Nanobody design against ribosomal protein uL22

The binder, a 125-residue nanobody, covers a largely helical face of the bacterial large ribosomal subunit protein uL22, where hydrophobic and charged side chains mingle. All structures and outcomes here are computed, not measured.

Target: MEGKAISRYVRSSPRRARLVADLVRGLPVEEAYAVLQYCRKRAATPVLKTLRSAVSNALSSAGTLQLRVEDLRIAELRIDEGPSLKRFRAMSMGRVGRVRRRTSHITVVVTSATGRV

Starting binder: QVQLQESGGGLVQAGGSLRLSCAASGRTFSDNDMGWFRKAPGKEREFVAAISSSDGSTYYADSVKGRFAFSRDNAKNTVYLQMNSLKPEDTAVYYCVAGWVFPVGGRYYYLSLYWGQGTQVTVSS

The two are predicted to dock like this:
């Protein structure tokens, strides 16, 4: 059984999001949840939300069969670059500067470790 | 990091009401569902109610539906369980929990729950 979720247009740069993703890639879901819960980085929240959605999708696909949440692990955790958002802000001496806001797409796939429940 | 502070338990006569409160840290409150479990002497822990962090949907055990109401106050990072029409069977230690609750089919699956210390509710006949 597997579950997949994608969070698009997350307001975190791919570099920052990948640092968080690297902490939990490949872990059992219960361990990943604990790591992300205590991670102080801003990207931890969108990764955690995406993980939750992937778990929910896996459970929904299995219905009431023997899939247990404690048997799930992160099979794939990928951060893709999203579009950059351009902002203008006032600068010293009346100038207008451009500021880029990078975005990311977060993909999480969870599976049971042996394909069993 | 995850801190849950419960209050509002006590002794009440059957048919009476109590309101339980649980305060959580802001990140705990935003990243997790909030819920209540209870443990009566000689019984296993029992799911009572949960409120989704994503859309505010509430879920109740069949034994408390229509009598209990779960609500949240985002400004105070606090959730409340209003317990009405209390019965002696509701006597238990009530635990506030934070974690993930997945309602699938007619069942609830739970992950990585963080538990408060518990508050005693006693309903006399």
């Amino acid at each position: 059984m597997e579950g997949k979720a994608i969070s698009r247009y997350v307001r975190s740069s791919p570099r920052r999001a990948r640092l968080v993703a690297d902490l939990v890639r490949g872990l059992p879901v219960e361990e990943a949840y604990a790591v992300l819960q205590y991670c102080r980085k801003r990207a931890a929240t969108p990764v955690l939300k995406t993980l939750r959605s992937a778990v929910s999708n896996a459970l929904s696909s299995a219905g009431t069969l023997q899939l247990r949440v404690e048997d799930l692990r992160i099979a794939e955790l990928r951060i893709d670059e999203g579009p950059s958002l351009k902002r203008f802000r006032a600068m010293s001496m009346g100038r207008v500067g451009r500021v880029r806001r990078r975005t990311s797409h977060i993909t999480v796939v969870v599976t049971s470790a042996t394909g069993r429940v | 990091q995850v801190q849950l502070q419960e209050s509002g338990g006590g002794l009440v006569q059957a048919g009476g009401s109590l309101r339980l409160s649980c305060a959580a840290s802001g990140r705990t409150f935003s990243d997790n569902d909030m819920g209540w479990f209870r443990k009566a002497p000689g019984k296993e822990r029992e799911f009572v109610a949960a409120i989704s962090s994503s859309d505010g949907s509430t879920y109740y055990a069949d034994s408390v539906k229509g009598r209990f109401a779960f609500s949240r106050d985002n400004a105070k990072n606090t959730v409340y369980l209003q317990m009405n029409s209390l019965k002696p069977e509701d006597t238990a230690v009530y635990y506030c929990v934070a974690g993930w609750v997945f309602p699938v089919g007619g069942r609830y699956y739970y992950l990585s729950l963080y538990w408060g210390q518990g508050t005693q509710v006693t309903v006399s006949s």

Numbering is sequential along each chain, not by an antibody scheme. Replacements are always in the binder, and each round is compared with the incumbent, the best design so far.

Round 1. Asp31 to Leu (CDR1), Ser53 to Tyr (CDR2), Val104 to Thr and Gly105 to Glu (CDR3). Asp31 grazes target Gln37 and Thr45, Ser53 grazes target Arg52, Val104 rests on target Leu59, and Gly105 has no steady partner. The predicted hold on the target is about unchanged, so the incumbent stays. Leu31 settles against target Gln37, Thr45 and Leu48, but binder positions 104 and 109 leave Leu59, perhaps cancelling the gain.

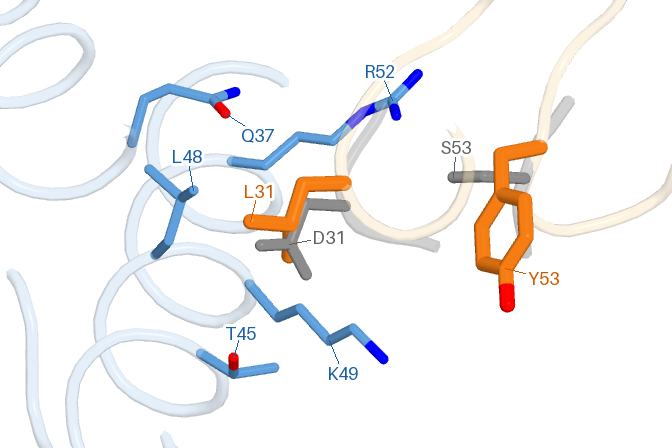
Asp31 to Leu and Ser53 to Tyr near target Gln37, Leu48 and Arg52, with old side chains gray, new ones orange and target residues blue. Only one of the repeated predictions is pictured each time, with dashes for its possible hydrogen bonds; only those that persist from model to model count as bonds in the text.

Round 2. Asp31 to Asn, Asn32 to Phe, Ser53 to Thr and Ala98 to Pro. Asn32 in CDR1 hydrogen-bonds to target Tyr33 and Gln37; the others touch lightly at most. The interface is predicted to bind far worse, with no reliable placement. Lost hydrogen bonds or a proline-strained CDR3 base could be responsible.

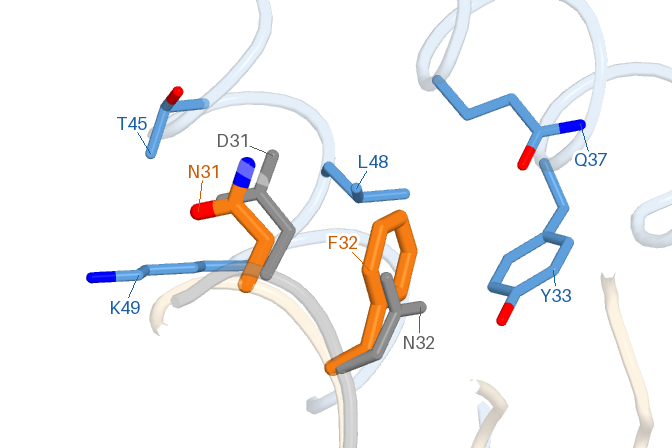
Asn32 to Phe and Asp31 to Asn near target Tyr33, Gln37 and Thr45.

Round 3. Asn32 to Ser, Trp100 to Phe, Val104 to Phe and Tyr109 to Phe. Besides the contacts of Asn32 and Val104, this involves Trp100, against target Tyr33, Leu48, Leu51 and Arg52, and Tyr109, against target Leu59 and Val69. This form is predicted to perform far worse than the incumbent. Its position is uncertain, and no single replacement can be blamed.

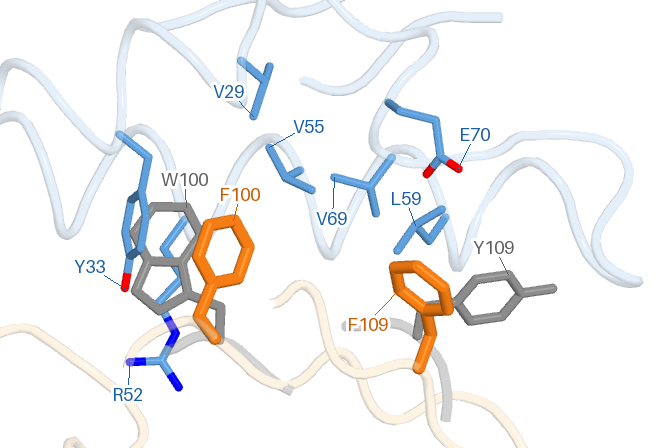
Trp100 to Phe and Tyr109 to Phe near target Tyr33, Arg52, Leu59 and Val69.

Round 4. Phe102 to Tyr. This CDR3 ring lies against target Arg52, Val55, Ser56 and Leu59. Modelling gives greatly impaired binding and no dependable pose. Only a hydroxyl is added, which suggests a snug, largely nonpolar site that cannot accommodate it.

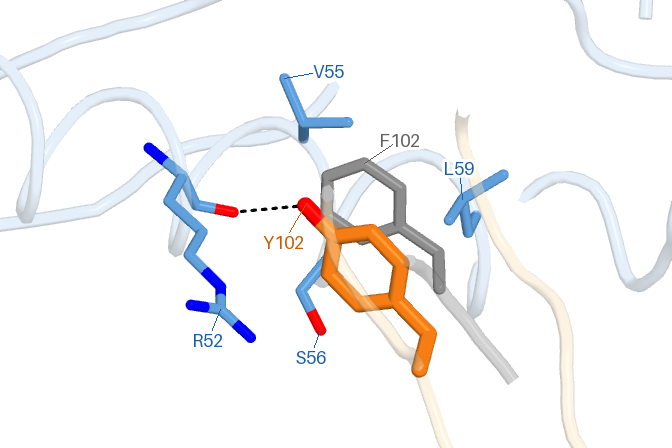
Phe102 to Tyr near target Arg52, Val55, Ser56 and Leu59.

Round 5. Leu111 to Asp. This CDR3 leucine contacts target Glu30 and Val69. The predicted hold is far weaker, and docking is unresolved. Aspartate probably both forfeits hydrophobic contact with Val69 and repels Glu30.

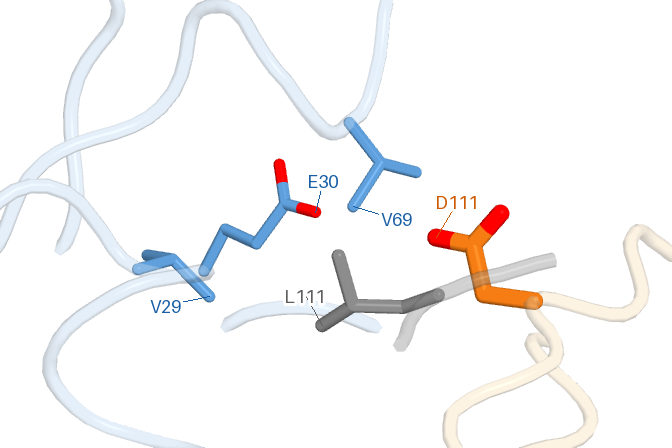
Leu111 to Asp, overlaid on the incumbent's pose, near target Glu30 and Val69.

Round 6. Asp33 to Gly. This CDR1 aspartate forms a salt bridge with target Arg52. The interface is expected to bind far worse, with no trustworthy arrangement. Losing the charge pair is the likely cause, though glycine may also loosen the loop.

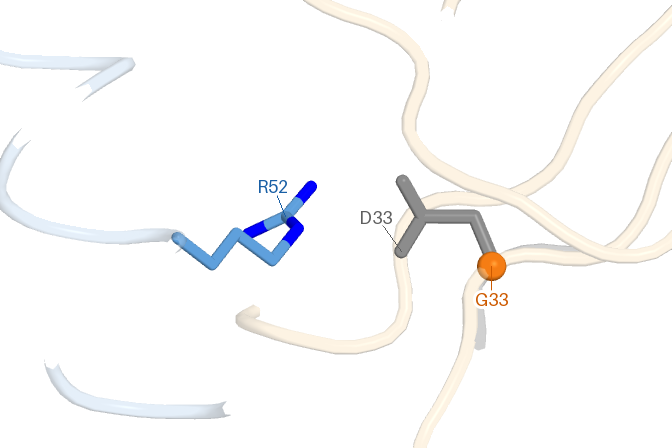
Asp33 to Gly near target Arg52.

Round 7. Arg27 to Tyr, Asn32 to Val, Gly99 to Arg and Leu111 to Val. Arg27 hydrogen-bonds to the target backbone at Leu36 and Cys39, Gly99 brushes target Tyr33, and Asn32 and Leu111 sit as before. Predicted performance falls far below the incumbent's, without a clear pose. Lost CDR1 hydrogen bonds and crowding at position 99 are both plausible causes.

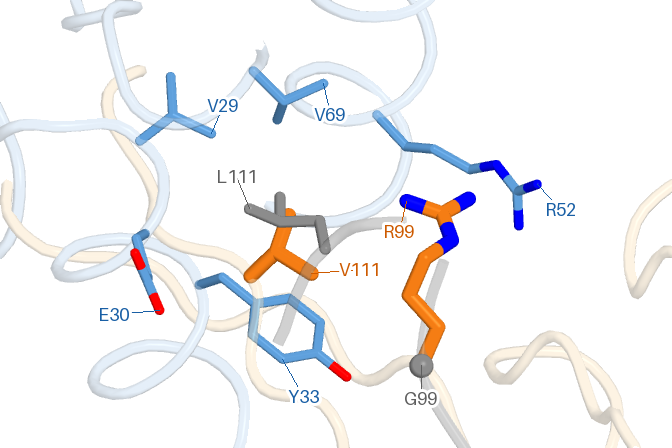
Leu111 to Val and Gly99 to Arg, overlaid on the incumbent's pose, near target Glu30, Tyr33 and Val69.

Round 8. Trp100 to Val, Tyr109 to Met, Leu111 to Arg and Ser112 to Tyr. Ser112 lies against target Tyr33, and the others contact the stretch from target Glu30 to Val69. Computed binding is severely impaired, and the binder finds no convincing seat. Much of CDR3's contact surface changes together, leaving the cause open.

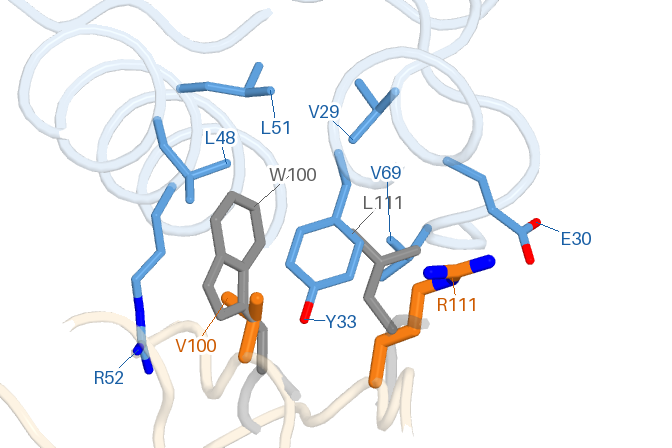
Leu111 to Arg and Trp100 to Val, overlaid on the incumbent's pose, near target Glu30, Tyr33 and Arg52.

Round 9. Thr28 to Arg. This CDR1 threonine makes no lasting target contact. The predicted hold is stronger, and the variant becomes the incumbent. Arg28 hydrogen-bonds to target Thr45 and the backbone of Leu36, Cys39 and Lys41, lies against Gln37 and Ala44, and bonds to Gln37 through its own backbone. Arginine's reach and hydrogen-bond donors probably suit the carbonyls exposed where this helix ends, outweighing lost contacts from binder Val2 to target Tyr38 and binder Tyr109 to target Val69.

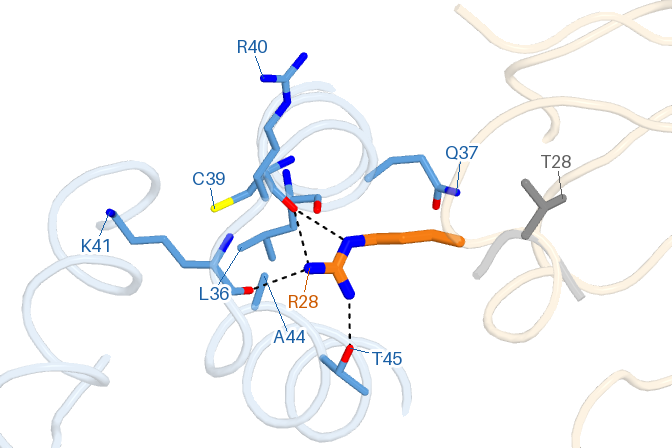
Thr28 to Arg near target Leu36, Gln37, Cys39, Lys41 and Thr45.

Round 10. Val104 to Phe. The valine still rests on target Leu59. The interface is predicted to bind worse. Phe104 keeps no steady contact, and binder Tyr114 leaves target Gln37; the larger ring seems to fit poorly in this pose.

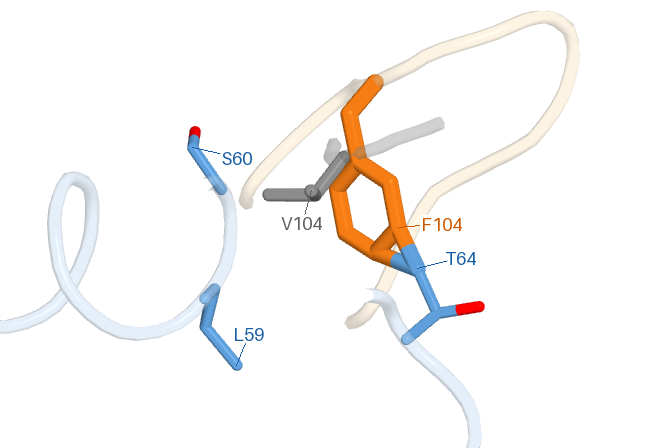
Val104 to Phe near target Leu59, Ser60 and Thr64.

Round 11. Asn32 to Phe, Trp100 to Phe, Val101 to Ile and Ser112 to Pro. Asn32 and Trp100 flank target Tyr33, Val101's backbone hydrogen-bonds to target Arg52, and Ser112 now has no steady partner. This form is expected to perform far worse than the incumbent and cannot be placed reliably. Proline may distort CDR3, but its effect is not isolated.

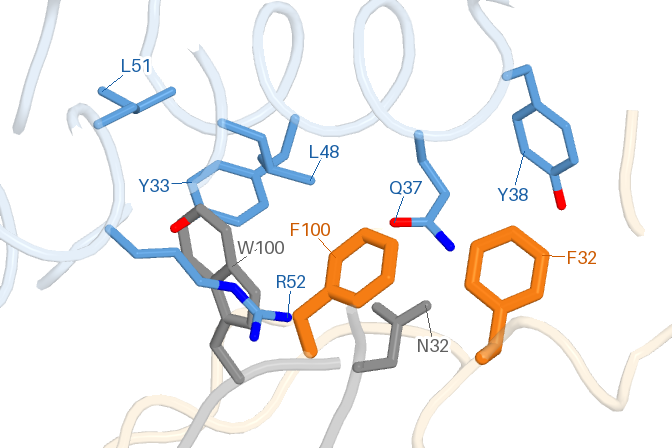
Trp100 to Phe and Asn32 to Phe near target Tyr33, Gln37 and Arg52.

Round 12. Asp31 to Glu. The aspartate now touches target Leu48. Modelled binding is essentially unaltered, and the incumbent stays. Glu31 reaches target Thr45 and forms a salt bridge with Lys49, which may add little because it competes with water.

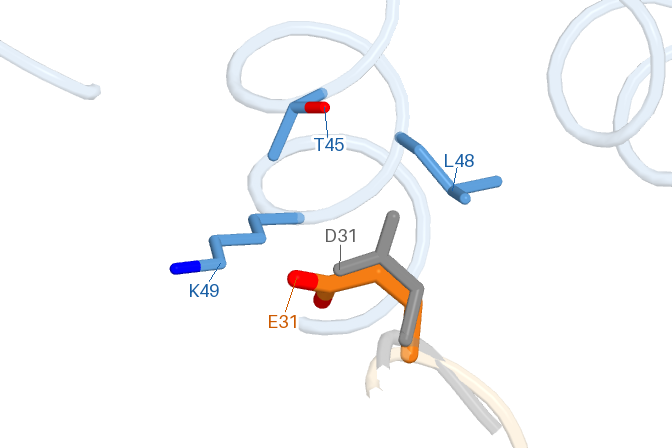
Asp31 to Glu near target Thr45, Leu48 and Lys49.

Round 13. Ser52 to Thr (CDR2), Trp100 to Ala, Val104 to Phe and Ser112 to Gly. Neither serine has a steady partner; Trp100 covers target Tyr33, Leu48, Leu51 and Arg52, and Val104 meets target Leu59. The predicted hold is stronger, and the new incumbent carries all four replacements alongside Arg28.

The pose shifts. Ala100 touches only target Tyr33, Phe104 reaches Leu59, Gly112 skims Glu30, and Thr52 stays free. Binder Phe102 gains target Tyr33, binder Pro103's backbone bonds to target Ser56, and Arg28 switches to the backbone of target Gln37. Smaller side chains may let CDR3 reseat and accommodate the phenylalanine disfavored in round 10, but no replacement earns the credit alone.

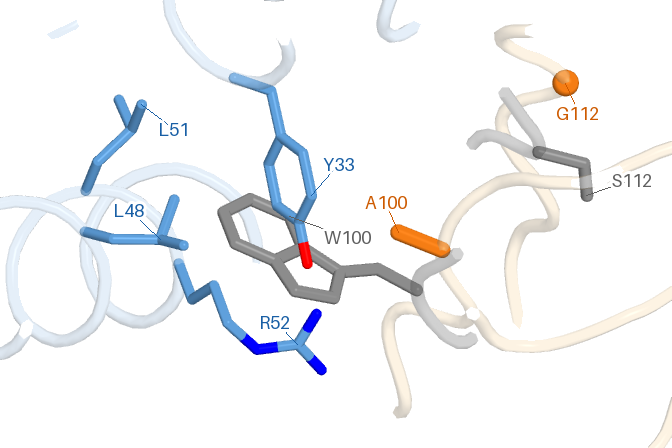
Trp100 to Ala and Ser112 to Gly near target Tyr33, Leu48, Leu51 and Arg52.

Round 14. Tyr109 to Leu. The tyrosine now lies against target Leu59, Arg68, Val69 and Glu70, hydrogen-bonding to Glu70 and the Val69 backbone. The interface is predicted to bind far worse, with no secure pose. Leucine lacks both ring and hydroxyl, so it probably cannot serve this mixed polar and nonpolar site.

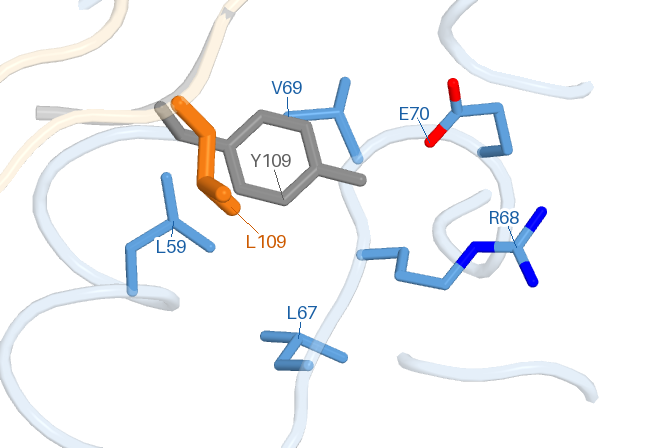
Tyr109 to Leu near target Leu59, Arg68, Val69 and Glu70.

Round 15. Phe104 to Ile, Gly105 to Pro, Arg107 to Lys and Tyr109 to Leu. Phe104 touches target Leu59, Gly105 skims Ser60, Arg107 hydrogen-bonds to the Gly63 backbone, and Tyr109 sits as before. Predicted performance is far below the incumbent's, and placement is uncertain. Leu109 alone does as much in round 14, so the others cannot be judged.

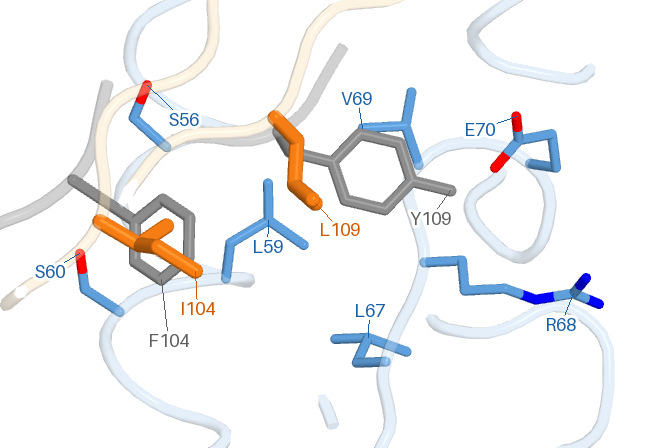
Tyr109 to Leu and Phe104 to Ile near target Leu59, Ser60 and Val69.

Round 16. Arg28 to Thr, Asn32 to Tyr, Val101 to Ile and Gly112 to Pro. Arg28 and Asn32 hydrogen-bond to target Gln37, Arg28 also touches Tyr38, Val101's backbone bonds to Arg52, and Gly112 skims Glu30. Modelling indicates greatly impaired binding and no credible pose. Undoing round 9 probably contributes, though the other replacements may too.

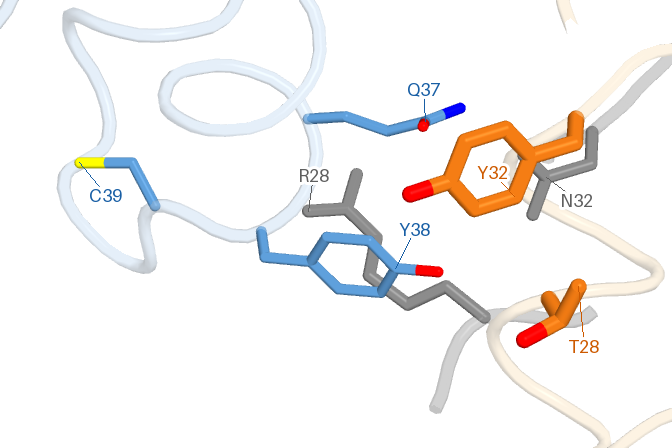
Arg28 to Thr and Asn32 to Tyr, overlaid on the incumbent's pose, near target Gln37 and Tyr38.

Round 17. Tyr109 to Trp. The tyrosine bridges target Leu59 and the Arg68 to Glu70 stretch. The predicted hold is far weaker. Trp109 keeps that stretch and the Glu70 hydrogen bond but loses Leu59 and the Val69 backbone bond, while binder Arg28 loses its bond to target Gln37. The site apparently needs tyrosine's shape and hydroxyl, beyond simply an aromatic ring.

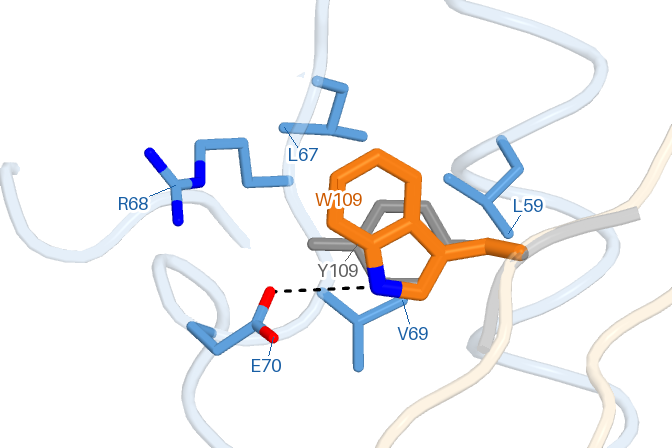
Tyr109 to Trp near target Leu59, Arg68, Val69 and Glu70.

Round 18. Asn32 to Phe, Asp55 to Gly (CDR2), Val101 to Leu and Phe104 to Val. Asn32 bonds to target Gln37, Val101's backbone bonds to Arg52, Phe104 touches Leu59, and Asp55 has no steady partner. The interface is predicted to bind worse. Phe32 lies against target Gln37 and Tyr38, Leu101 keeps the backbone bond, and Val104 touches Leu59 and Ser60. However, binder Pro103, Arg107 and Leu113 lose target Ser56, Gly63 and Tyr33 respectively, suggesting a less well seated CDR3.

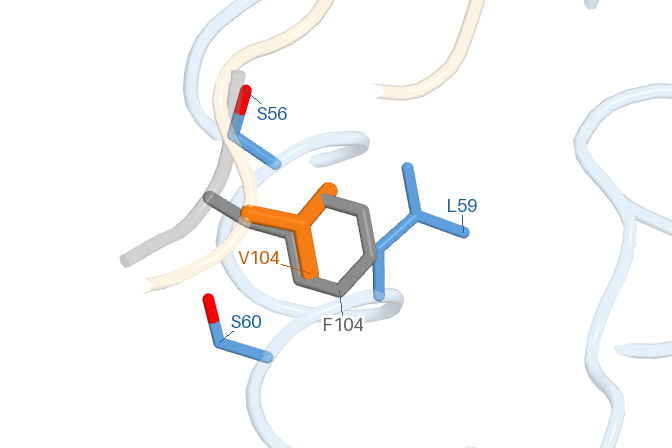
Phe104 to Val near target Ser56, Leu59 and Ser60.

The best design is that of round 13, combining Thr28 to Arg, Ser52 to Thr, Trp100 to Ala, Val104 to Phe and Ser112 to Gly. It is predicted to bind far better than the start, with moderate confidence in its interface.

Final binder: QVQLQESGGGLVQAGGSLRLSCAASGRRFSDNDMGWFRKAPGKEREFVAAITSSDGSTYYADSVKGRFAFSRDNAKNTVYLQMNSLKPEDTAVYYCVAGAVFPFGGRYYYLGLYWGQGTQVTVSS

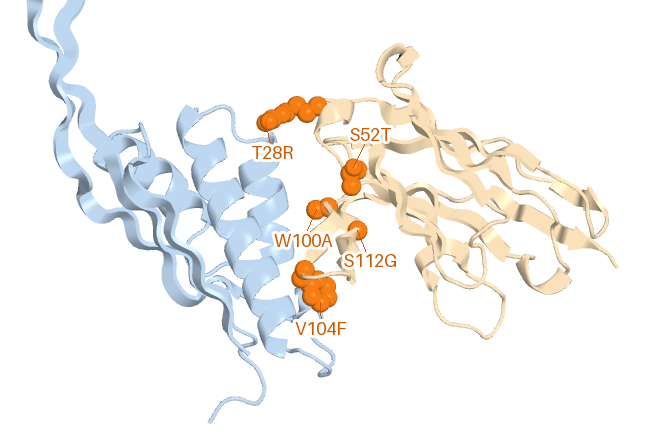
The final complex, target pale blue and binder pale orange, with side chains that differ from the start as orange spheres.

The predictions favor a CDR3 spread across target Tyr33, Val55, Leu59 and Val69. They call for phenylalanine at binder position 102, tyrosine at 109 for both packing and hydrogen bonds, and a nonpolar residue such as leucine at 111. Backbone bonds from binder Val101 and Pro103 to target Arg52 and Ser56 support the loop. Small residues at 100 and 112 with phenylalanine at 104 are favored only as a set.

In CDR1, the predictions favor arginine at 28 to reach the target backbone around Gln37, with Asn32 bonding nearby. Binder Asp33 matters in the starting pose, although its salt bridge is not among the final contacts, while position 31 tolerates leucine or glutamate. They argue against a hydroxyl at 102, an acid at 111, glycine at 33, and leucine or tryptophan at 109.